Residue edits in a three-helix minibinder against an anti-sigma factor antagonist

The target is a bacterial anti-sigma factor antagonist, possibly a single domain of a longer protein. The binder is an 87-residue minibinder.

Target sequence: MDINRTHYNRCSVVWANGRIDTNTAPDLEKAFKEVINENKANIVFDMDEVNFISSRGIWVILETQKACKREDGDFVIAQANEDIKKSLDLAGVQHFVHMYDDLIEAVGSF

Starting binder sequence, the first parent sequence: DNESVEEFKKIFAILKKKAEEAKKNEDKEEKLKKLKEAFKELNSLFFEVDEQADEEDDEELKEVLKEVFYAVYDVKAEVAEEIAKNQ

Modelled complex:
């Protein structure tokens, strides 16, 4: 798994590729925590190259969204594919996290 | 606390068995009804475990609650797949 971060004036984009599973979810969680610790609690998670998410990855998404809200920010998802959306929908993520098909729209929501 | 964690595990075991029994129903409409009932209960448990794990200060108990969270999600996903197959 590769993880990249891009900081804009109003949000930060965190991008990851491949599988979010038991082996990789801790690295993703750390990356989100680092962004929040830098006082950047407006996060776009770009999932364009994510092809699998486990229940551990679901936990990280929900935990990070709660952490962003505690810092008066928000957490949104961009470019999740249909299989990822199904996994997220099963956990009710859509009730807490806005999902955008387009990265520019997700960034522009801030 | 440890008693709450054990109660979540007991409820999960009951709901997992309920889902497994629903999959065996030969009547498609009754099967769908039972699968949807199990999914709704698993969904409620999922959010209760999530909330309890988030609030838990004991790291060992928190990790146990997170493992329950993972397991509940996996069964929810299996049940959702069964529902899709029978629609």
């Amino acid at each position: 798994m590769d993880i990249n971060r891009t900081h804009y004036n109003r949000c930060s984009v965190v991008w990851a590729n491949g599988r979010i599973d038991t082996n990789t979810a801790p690295d993703l969680e750390k990356a989100f925590k680092e962004v929040i610790n830098e006082n950047k609690a407006n996060i776009v998670f770009d999932m364009d190259e994510v092809n699998f998410i486990s229940s551990r990855g679901i936990w990280v998404i929900l935990e990070t969204q709660k952490a962003c809200k505690r810092e008066d920010g928000d957490f949104v998802i961009a470019q999740a594919n249909e299989d990822i959306k199904k996994s997220l929908d099963l956990a009710g993520v859509q009730h807490f996290v806005h999902m955008y098909d387009d990265l520019i729209e997700a960034v522009g929501s801030f | 606390d440890n008693e709450s964690v054990e109660e979540f595990k007991k409820i999960f075991a009951i709901l997992k068995k309920k889902a497994e029994e629903a999959k065996k129903n030969e009547d498609k409409e009754e099967k769908l009804k039972k699968l949807k009932e199990a999914f709704k209960e698993l969904n409620s448990l999922f959010f209760e475990v999530d909330e309890q794990a988030d609030e838990e200060d004991d790291e060992e108990l928190k990790e146990v609650l997170k493992e329950v969270f993972y397991a509940v999600y996996d069964v929810k996903a299996e049940v959702a797949e069964e529902i899709a197959k029978n629609q």

The site on the target is made of two neighbouring stretches. One is helical and runs from Ser55 to Arg70, with Ile58, Trp59 and Leu62 as its greasy centre and Arg56, Glu63, Lys66 and Arg70 as its charged surroundings. The other runs from Ser87 to Phe96 and offers Leu90, Ala91 and Gly92. The starting binder meets both with its second and third helices. Structures and effects alike are computed, not measured; they are plausible but unverified, and whether any candidate binds is unknown. Each candidate below is compared with the parent sequence, which is replaced only when a candidate scores above it.

1. The first candidate carries the edits Lys66Asn and Lys76Glu, both in helix 3. The predicted effect is strongly negative, and the parent sequence is retained. In the parent, binder Lys66 lies against target Trp59, while Lys76 hydrogen-bonds to the backbone of target Leu90. The model finds no reliable placement for the candidate, so its new contacts cannot be read. One possible reason is that glutamate sets a negative charge beside greasy Leu90.

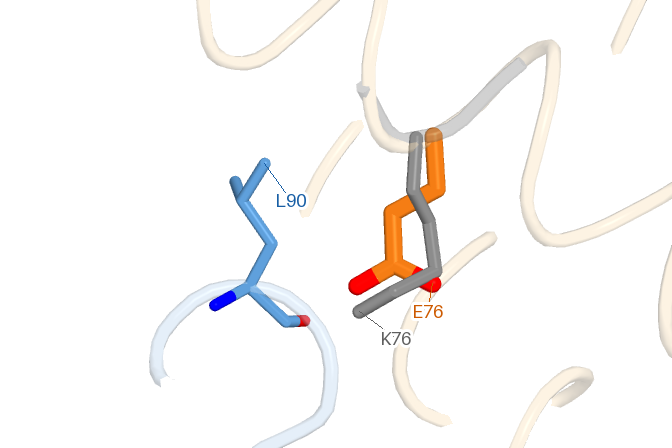
Close-up of Lys76Glu laid onto the parent pose, with the old side chain in gray, the new one in orange and target Leu90 in blue. Only one of the repeated predictions is pictured each time, with dashes for its possible hydrogen bonds; some don't hold up in repeat predictions, and the text doesn't count them.

2. The second candidate combines Phe39Asn and Asn43Gln in helix 2 with Lys76Met in helix 3. It scores plainly above the parent sequence and replaces it, so all three edits are carried forward. Asn39 keeps only a marginal contact with target Leu90, which Phe39 had covered. Gln43 now hydrogen-bonds to the backbone of Leu90, where Asn43 made little contact, and Met76 trades a hydrogen bond to that backbone for contact with the leucine side chain. Methionine, being greasy, probably suits Leu90 well, though the three edits are not separated.

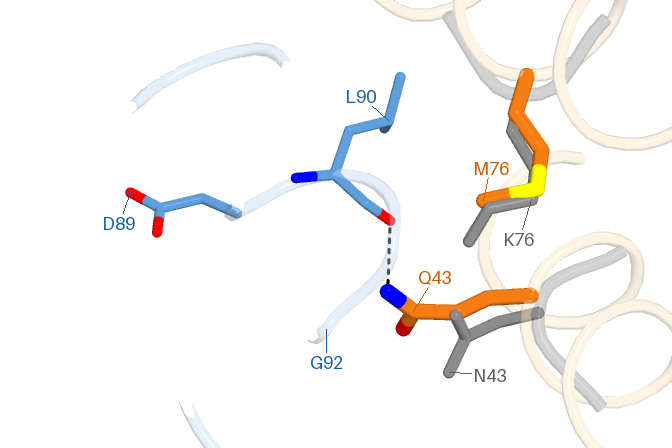
Close-up of Lys76Met and Asn43Gln with target residues Asp89, Leu90 and Gly92.

3. The next candidate carries Asp50Ser in helix 2 and Glu67Asp and Tyr70Asp in helix 3. It is strongly disfavored by the calculation, and the parent sequence stays. Ser50 loses the salt bridge that Asp50 makes with target Lys66. Asp67 keeps its salt bridge with target Arg56. Asp70 pairs with Arg56 as well and hydrogen-bonds to Ser55, but gives up Tyr70's contact with Trp59. Phe46 and Phe47 gain contacts with Ile58 and Leu62, while Phe69 loses Ile58. Perhaps a small charged side chain cannot replace the broad aromatic surface of tyrosine.

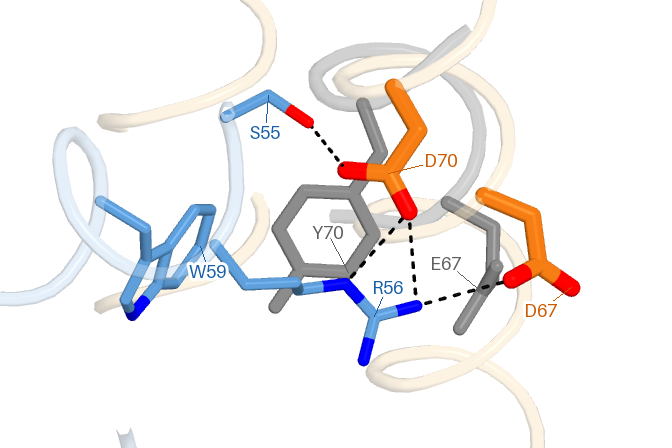
Close-up of Tyr70Asp and Glu67Asp with target residues Ser55, Arg56 and Trp59.

4. Phe47Met in helix 2 is paired with Lys66Leu in helix 3. The pair is expected to reduce affinity by a large margin, so neither edit is kept. The whole binder shifts on the target. Residue 47 moves from target Ala91 and Gly92 to His95, and binder Leu66 leaves Trp59 to sit against target Lys66. Gln43 gains contacts with Asp89, Gly92 and His95, but Phe46, Ala53 and Phe69 lose theirs with Ala91, Trp59 and Ile58 respectively. A greasy leucine beside a charged lysine is a likely mismatch.

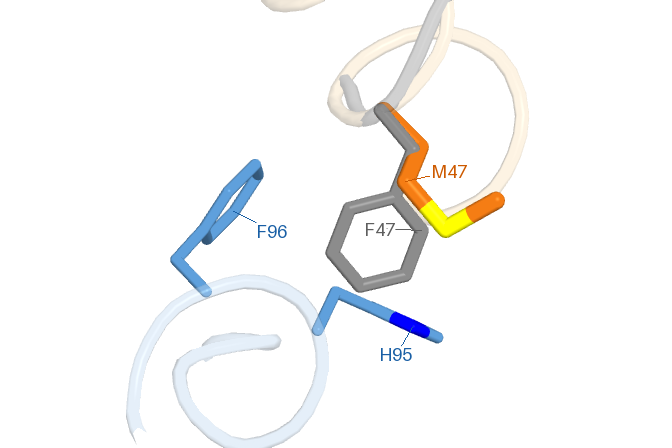
Close-up of Phe47Met, with the parent binder laid onto the new pose, and target residues His95 and Phe96.

5. Phe69Ile and Tyr73Gln both fall in helix 3. Together they score far below the parent sequence, which remains in place. Phe69 normally covers target Ile58, Trp59 and Leu62; Tyr73 reaches Ser55, Ile58, Leu90 and Ala91 and hydrogen-bonds to the backbone of Ser87. The candidate has no trustworthy pose, so what replaces these contacts is unknown. The loss of two aromatic rings from a largely greasy surface may be the cause.

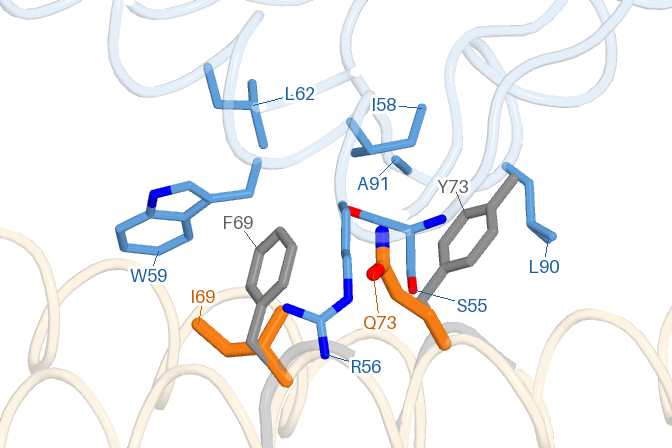
Close-up of Tyr73Gln and Phe69Ile laid onto the parent pose, with target residues Ser55, Arg56, Ile58, Trp59, Leu62, Leu90 and Ala91.

6. Three helix 2 edits come together here: Gln43Asp, Phe47Leu and Asp50Ala. The predicted effect is negative, plainly though not drastically, and the parent sequence holds. Asp43 loses the hydrogen bond to the backbone of target Leu90, Leu47 has no lasting contact in place of Ala91 and Gly92, and Ala50 gives up the salt bridge with target Lys66. Binder Asp54 picks up a salt bridge to that lysine, while Phe69 loses Ile58. At position 50, alanine probably brings too little, having neither charge nor bulk.

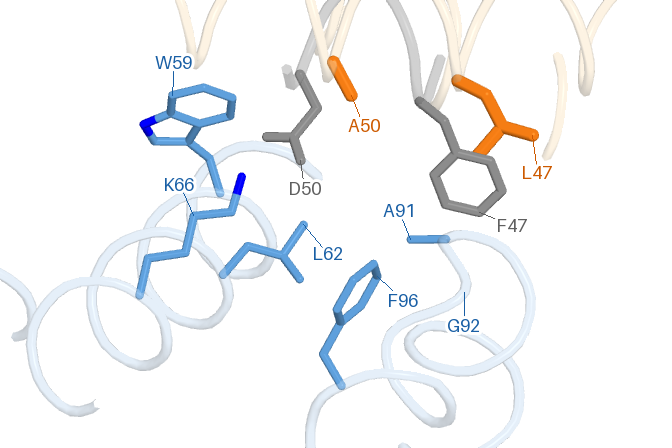
Close-up of Asp50Ala and Phe47Leu with target residues Trp59, Leu62, Lys66, Ala91, Gly92 and Phe96.

7. Lys62Arg and Asp74Glu, in helix 3, preserve the charge at each position. Even so, the candidate scores plainly below the parent sequence and is set aside. Arg62 gains a salt bridge with target Glu63, and Glu74 gains a hydrogen bond with target Ser55; the original residues make only marginal contacts. On paper the interface is richer, so the contacts do not explain the result.

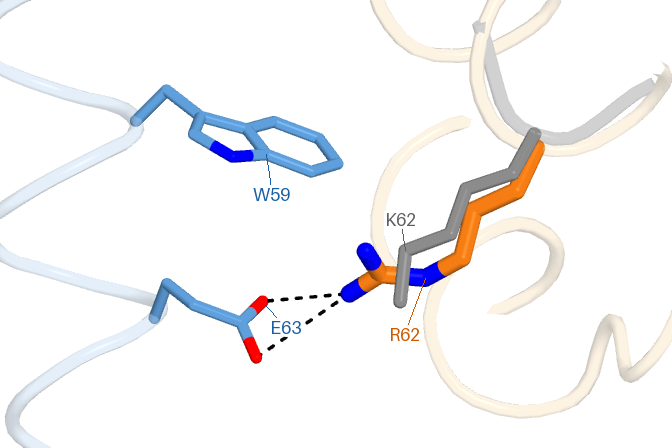
Close-up of Lys62Arg with target residues Trp59 and Glu63.

8. Phe46Ile in helix 2 joins Tyr73Leu and Asp74Glu in helix 3. The calculation disfavors this candidate heavily, and the parent sequence is unchanged. Phe46 rests on target Ala91, and Tyr73 bridges Ser55, Ile58, Leu90 and Ala91 while hydrogen-bonding to the Ser87 backbone. No dependable pose emerges to show what the new side chains do. Leucine stays greasy but lacks tyrosine's ring and hydroxyl, which may matter here.

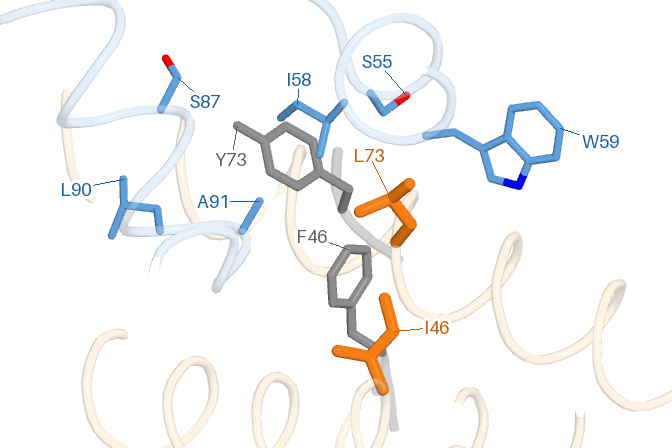
Close-up of Tyr73Leu and Phe46Ile with target residues Ser55, Ile58, Trp59, Ser87, Leu90 and Ala91.

9. Phe69Ile returns, this time with Tyr70Arg beside it in helix 3. Affinity is expected to fall sharply, and both edits are dropped. Phe69 covers target Ile58, Trp59 and Leu62, and Tyr70 touches Ser55, Arg56 and Trp59. The arrangement of the candidate is again uncertain. An arginine at position 70 would probably be repelled by target Arg56, which carries the same charge.

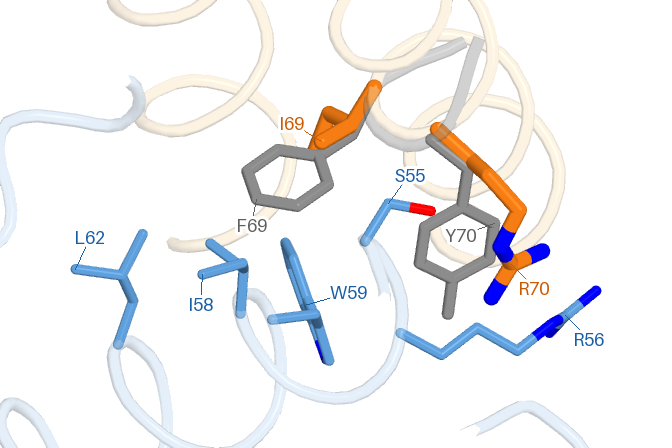
Close-up of Tyr70Arg and Phe69Ile laid onto the parent pose, with target residues Ser55, Arg56, Ile58, Trp59 and Leu62.

10. This candidate takes Phe46Asn in helix 2 with Phe69Leu and Met76Val in helix 3. Its score lies far below that of the parent sequence, which is kept. The three original residues cover target Ala91, the Ile58, Trp59 and Leu62 cluster, and Leu90, in that order. The edited binder cannot be placed with confidence. Polar asparagine is a poor match for the greasy surroundings of Phe46, though the other two edits may contribute as much.

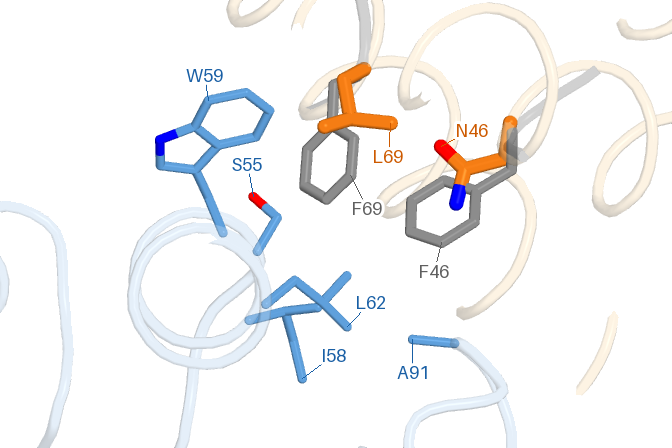
Close-up of Phe69Leu and Phe46Asn laid onto the parent pose, with target residues Ser55, Ile58, Trp59, Leu62 and Ala91.

11. Glu67Ala, Tyr73Arg and Asp74Gln change three positions of helix 3. The predicted effect is negative and large, leaving the parent sequence as it was. Glu67 forms a salt bridge with target Arg56, Tyr73 spans Ser55, Ile58, Leu90 and Ala91, and Asp74 lies near Ser55 with little contact. The new pose is too uncertain to interpret. Alanine has no charge to pair with Arg56, which may account for part of the drop.

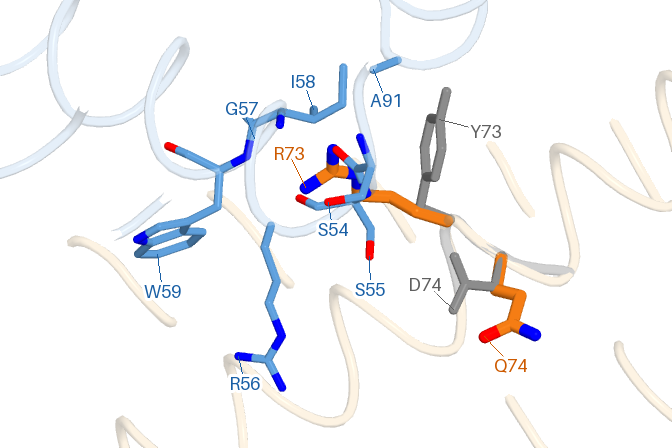
Close-up of Tyr73Arg and Asp74Gln laid onto the parent pose, with target residues Ser54, Ser55, Arg56, Gly57, Ile58, Trp59 and Ala91.

12. Tyr73Trp and Ala80Met both enlarge side chains in helix 3. They are strongly disfavored by the calculation, and neither is adopted. Tyr73 makes the contacts already described, including the hydrogen bond to the backbone of target Ser87, and Ala80 comes only marginally near Leu90. The model gives no firm position for the candidate. Tryptophan keeps an aromatic ring, so its greater size may be the difficulty, as may that of methionine.

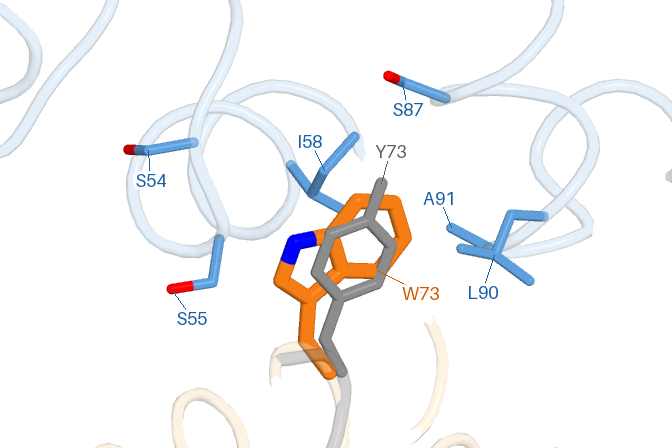
Close-up of Tyr73Trp with target residues Ser54, Ser55, Ile58, Ser87, Leu90 and Ala91.

13. Asn39His and Asp50Phe both lie in helix 2. The candidate is favored by the calculation, by a plain margin, and becomes the new parent sequence with both edits. His39 contacts target Leu90 and hydrogen-bonds to its backbone, where Asn39 did little. Phe50 gives up the salt bridge with target Lys66 but covers Trp59, Leu62 and Glu63. Phe46 reaches Ile58 and Phe47 reaches Leu62, while Tyr70 loses Trp59, Tyr73 its hydrogen bond to Ser87, and Met76 its contact with Leu90. A greasy aromatic ring plausibly suits Trp59 and Leu62.

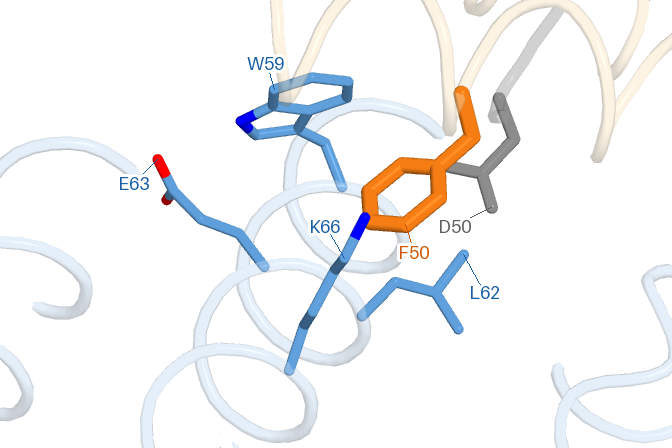
Close-up of Asp50Phe with target residues Trp59, Leu62, Glu63 and Lys66.

14. Ala19Gly in helix 1 accompanies Gln43Leu and Asp54Val in helix 2. The score is practically level with that of the parent sequence, which is retained. Residue 19 has no steady contact with the target before or after. Leu43 keeps target Ala91 but loses the hydrogen bond to the Leu90 backbone. Val54 gives up salt bridges with target Lys66 and Arg70, and also an unfavorable closeness to Glu63. Glu55 now pairs with Arg70, which may offset part of the lost charge pairing.

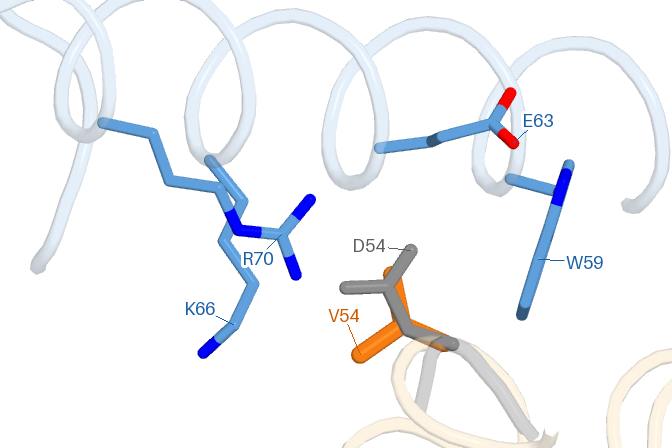
Close-up of Asp54Val with target residues Trp59, Glu63, Lys66 and Arg70.

15. Gln43Met and Glu55Gly in helix 2 are tried with Lys62Arg in helix 3. The candidate scores plainly below the parent sequence and is not carried forward. Met43 touches target Ala91 and Gly92 but no longer hydrogen-bonds to the Leu90 backbone, and His39 loses its own hydrogen bond there. Gly55 abandons the salt bridge with target Lys66, and Arg62 finds no steady partner. Glycine has no charge to offer the lysine, a likely part of the decline.

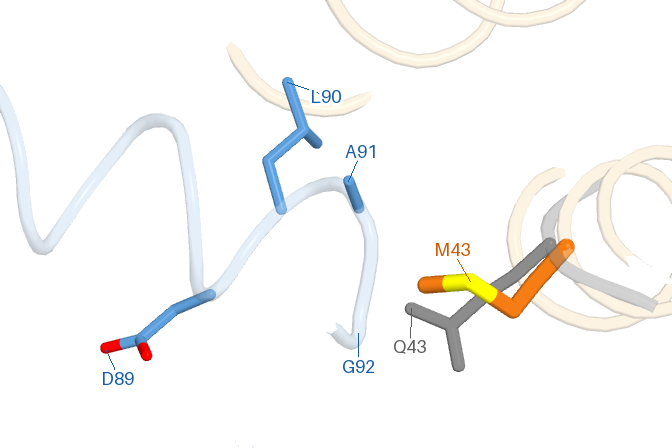
Close-up of Gln43Met with target residues Asp89, Leu90, Ala91 and Gly92.

16. Phe50Asn in helix 2 and Tyr70Leu in helix 3 each remove an aromatic ring. Affinity is expected to drop by a large amount, so the parent sequence stands. Asn50 still touches target Trp59 and Leu62 and adds hydrogen bonds to Glu63 and Lys66; Leu70 still touches Ser55 and Arg56. Elsewhere, the salt bridges from Glu55 to Lys66 and from Glu67 to Arg56 disappear. Asparagine, smaller and polar, probably covers the greasy surface less well than phenylalanine.

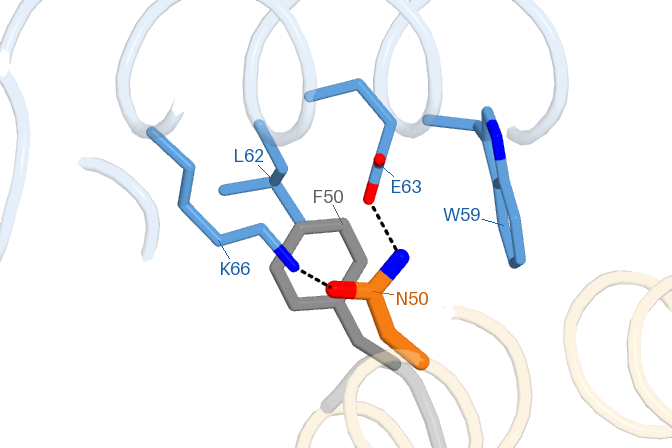
Close-up of Phe50Asn with target residues Trp59, Leu62, Glu63 and Lys66.

17. Phe46Tyr and Ala53Phe are both in helix 2. Their combined predicted effect is strongly negative, and the parent sequence is unaltered. Tyr46 stays on target Ala91 but loses Ile58, and Phe53 remains against Trp59, as Ala53 was. Around them, His39 loses its hydrogen bond to the Leu90 backbone, Gln43 loses Ala91 and Phe47 loses Leu62. Phenylalanine is much larger than alanine and may crowd position 53.

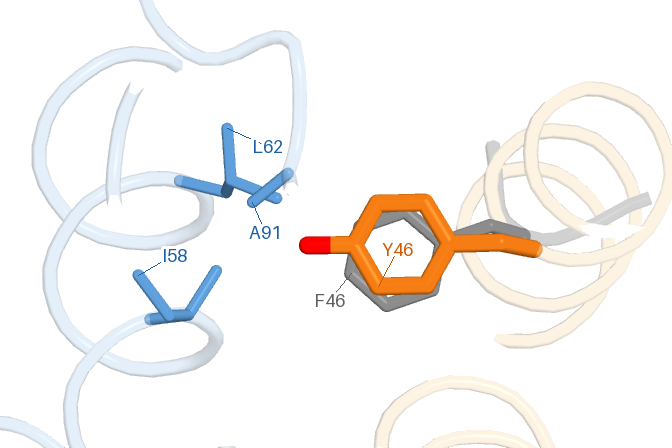
Close-up of Phe46Tyr with target residues Ile58, Leu62 and Ala91.

18. Here Gln43Arg and Phe50Leu in helix 2 meet Ala77Val in helix 3. The candidate falls far below the parent sequence and is rejected. Arg43 keeps the hydrogen bond to the backbone of target Leu90 but loses Ala91. Leu50 holds Trp59 and Leu62 without Glu63, and Val77 stays on Leu90. His39, Phe46 and Phe47 each lose a contact. Leucine is greasy but not aromatic, which may make it a weaker partner for Trp59.

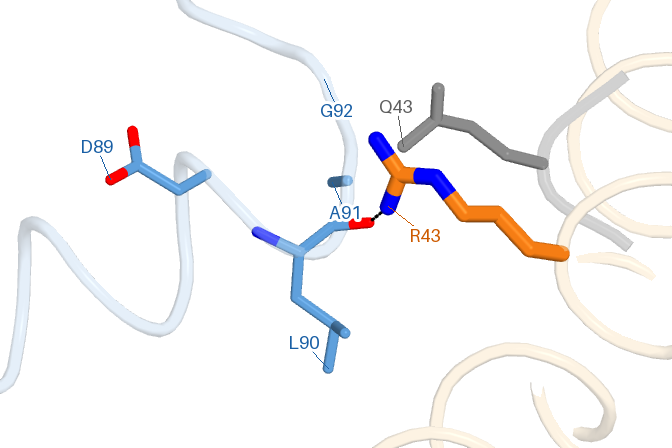
Close-up of Gln43Arg with target residues Asp89, Leu90, Ala91 and Gly92.

19. Phe47Tyr and Glu51Asp are conservative edits in helix 2. The calculation finds essentially no difference from the parent sequence, which is kept. Tyr47 holds target Leu62, Ala91 and Phe96, loses Gly92 and gains a hydrogen bond to the backbone of Ala91. Asp51 preserves the salt bridge with target Lys66. Tyrosine retains the aromatic ring and aspartate the negative charge, which plausibly explains the even result.

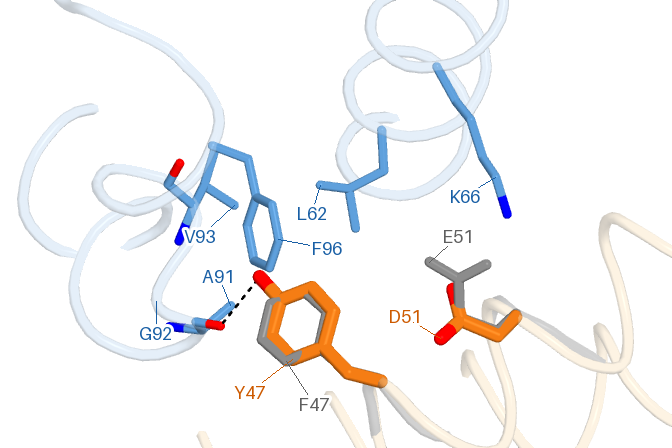
Close-up of Phe47Tyr and Glu51Asp with target residues Leu62, Lys66, Ala91, Gly92, Val93 and Phe96.

The best sequence overall is therefore the one that became the parent at the thirteenth candidate. It differs from the starting binder by Phe39His, Asn43Gln, Asp50Phe and Lys76Met, and it scores far above it.

Final binder sequence: DNESVEEFKKIFAILKKKAEEAKKNEDKEEKLKKLKEAHKELQSLFFEVFEQADEEDDEELKEVLKEVFYAVYDVMAEVAEEIAKNQ

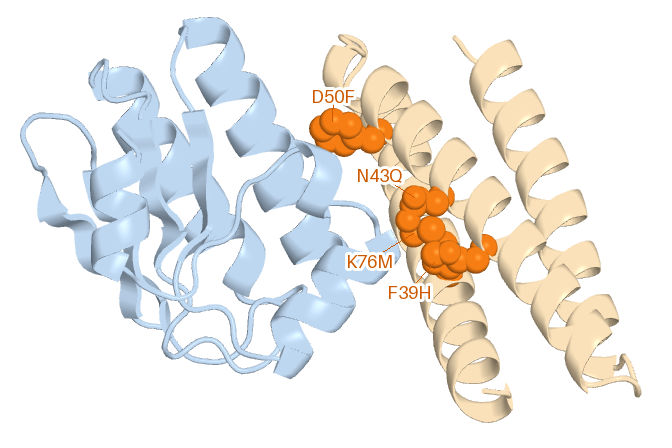
The whole final complex, with the target in pale blue, the binder in pale orange and the side chains that differ from the starting binder as orange spheres.

What this target wants from a binder, as far as the predictions show, is an aromatic, greasy face bordered by negative charge. Phe46, Phe50, Phe69, Tyr70 and Tyr73 carry the centre, over target Ser55, Arg56, Ile58, Trp59, Leu62, Leu90 and Ala91. Every replacement tried at positions 46, 69, 70 and 73 belongs to a candidate with a large predicted loss, although always alongside other edits. At position 50 phenylalanine is favored over aspartate, and the candidates with serine, alanine, asparagine or leucine there all score lower. Position 47 seems to need an aromatic ring: tyrosine is tolerated, whereas methionine and leucine appear only in losing combinations.

Near Leu90, the predictions favor histidine at 39, glutamine at 43 and methionine at 76, though none is tested alone. Leucine at 43 is tolerated in its combination; aspartate, methionine and arginine accompany losses. Acidic residues at 51, 55 and 67 suit target Lys66 and Arg56, and aspartate serves at 51. At 54 the acid appears dispensable, since valine costs nothing in its combination. Binder Lys66 is best left alone, as are the small alanines at 53 and 80. What the predictions advise against is polar or charged replacement in the aromatic centre, added bulk where alanine already fits, and trust in contact gains alone, since extra hydrogen bonds and salt bridges repeatedly accompany lower scores.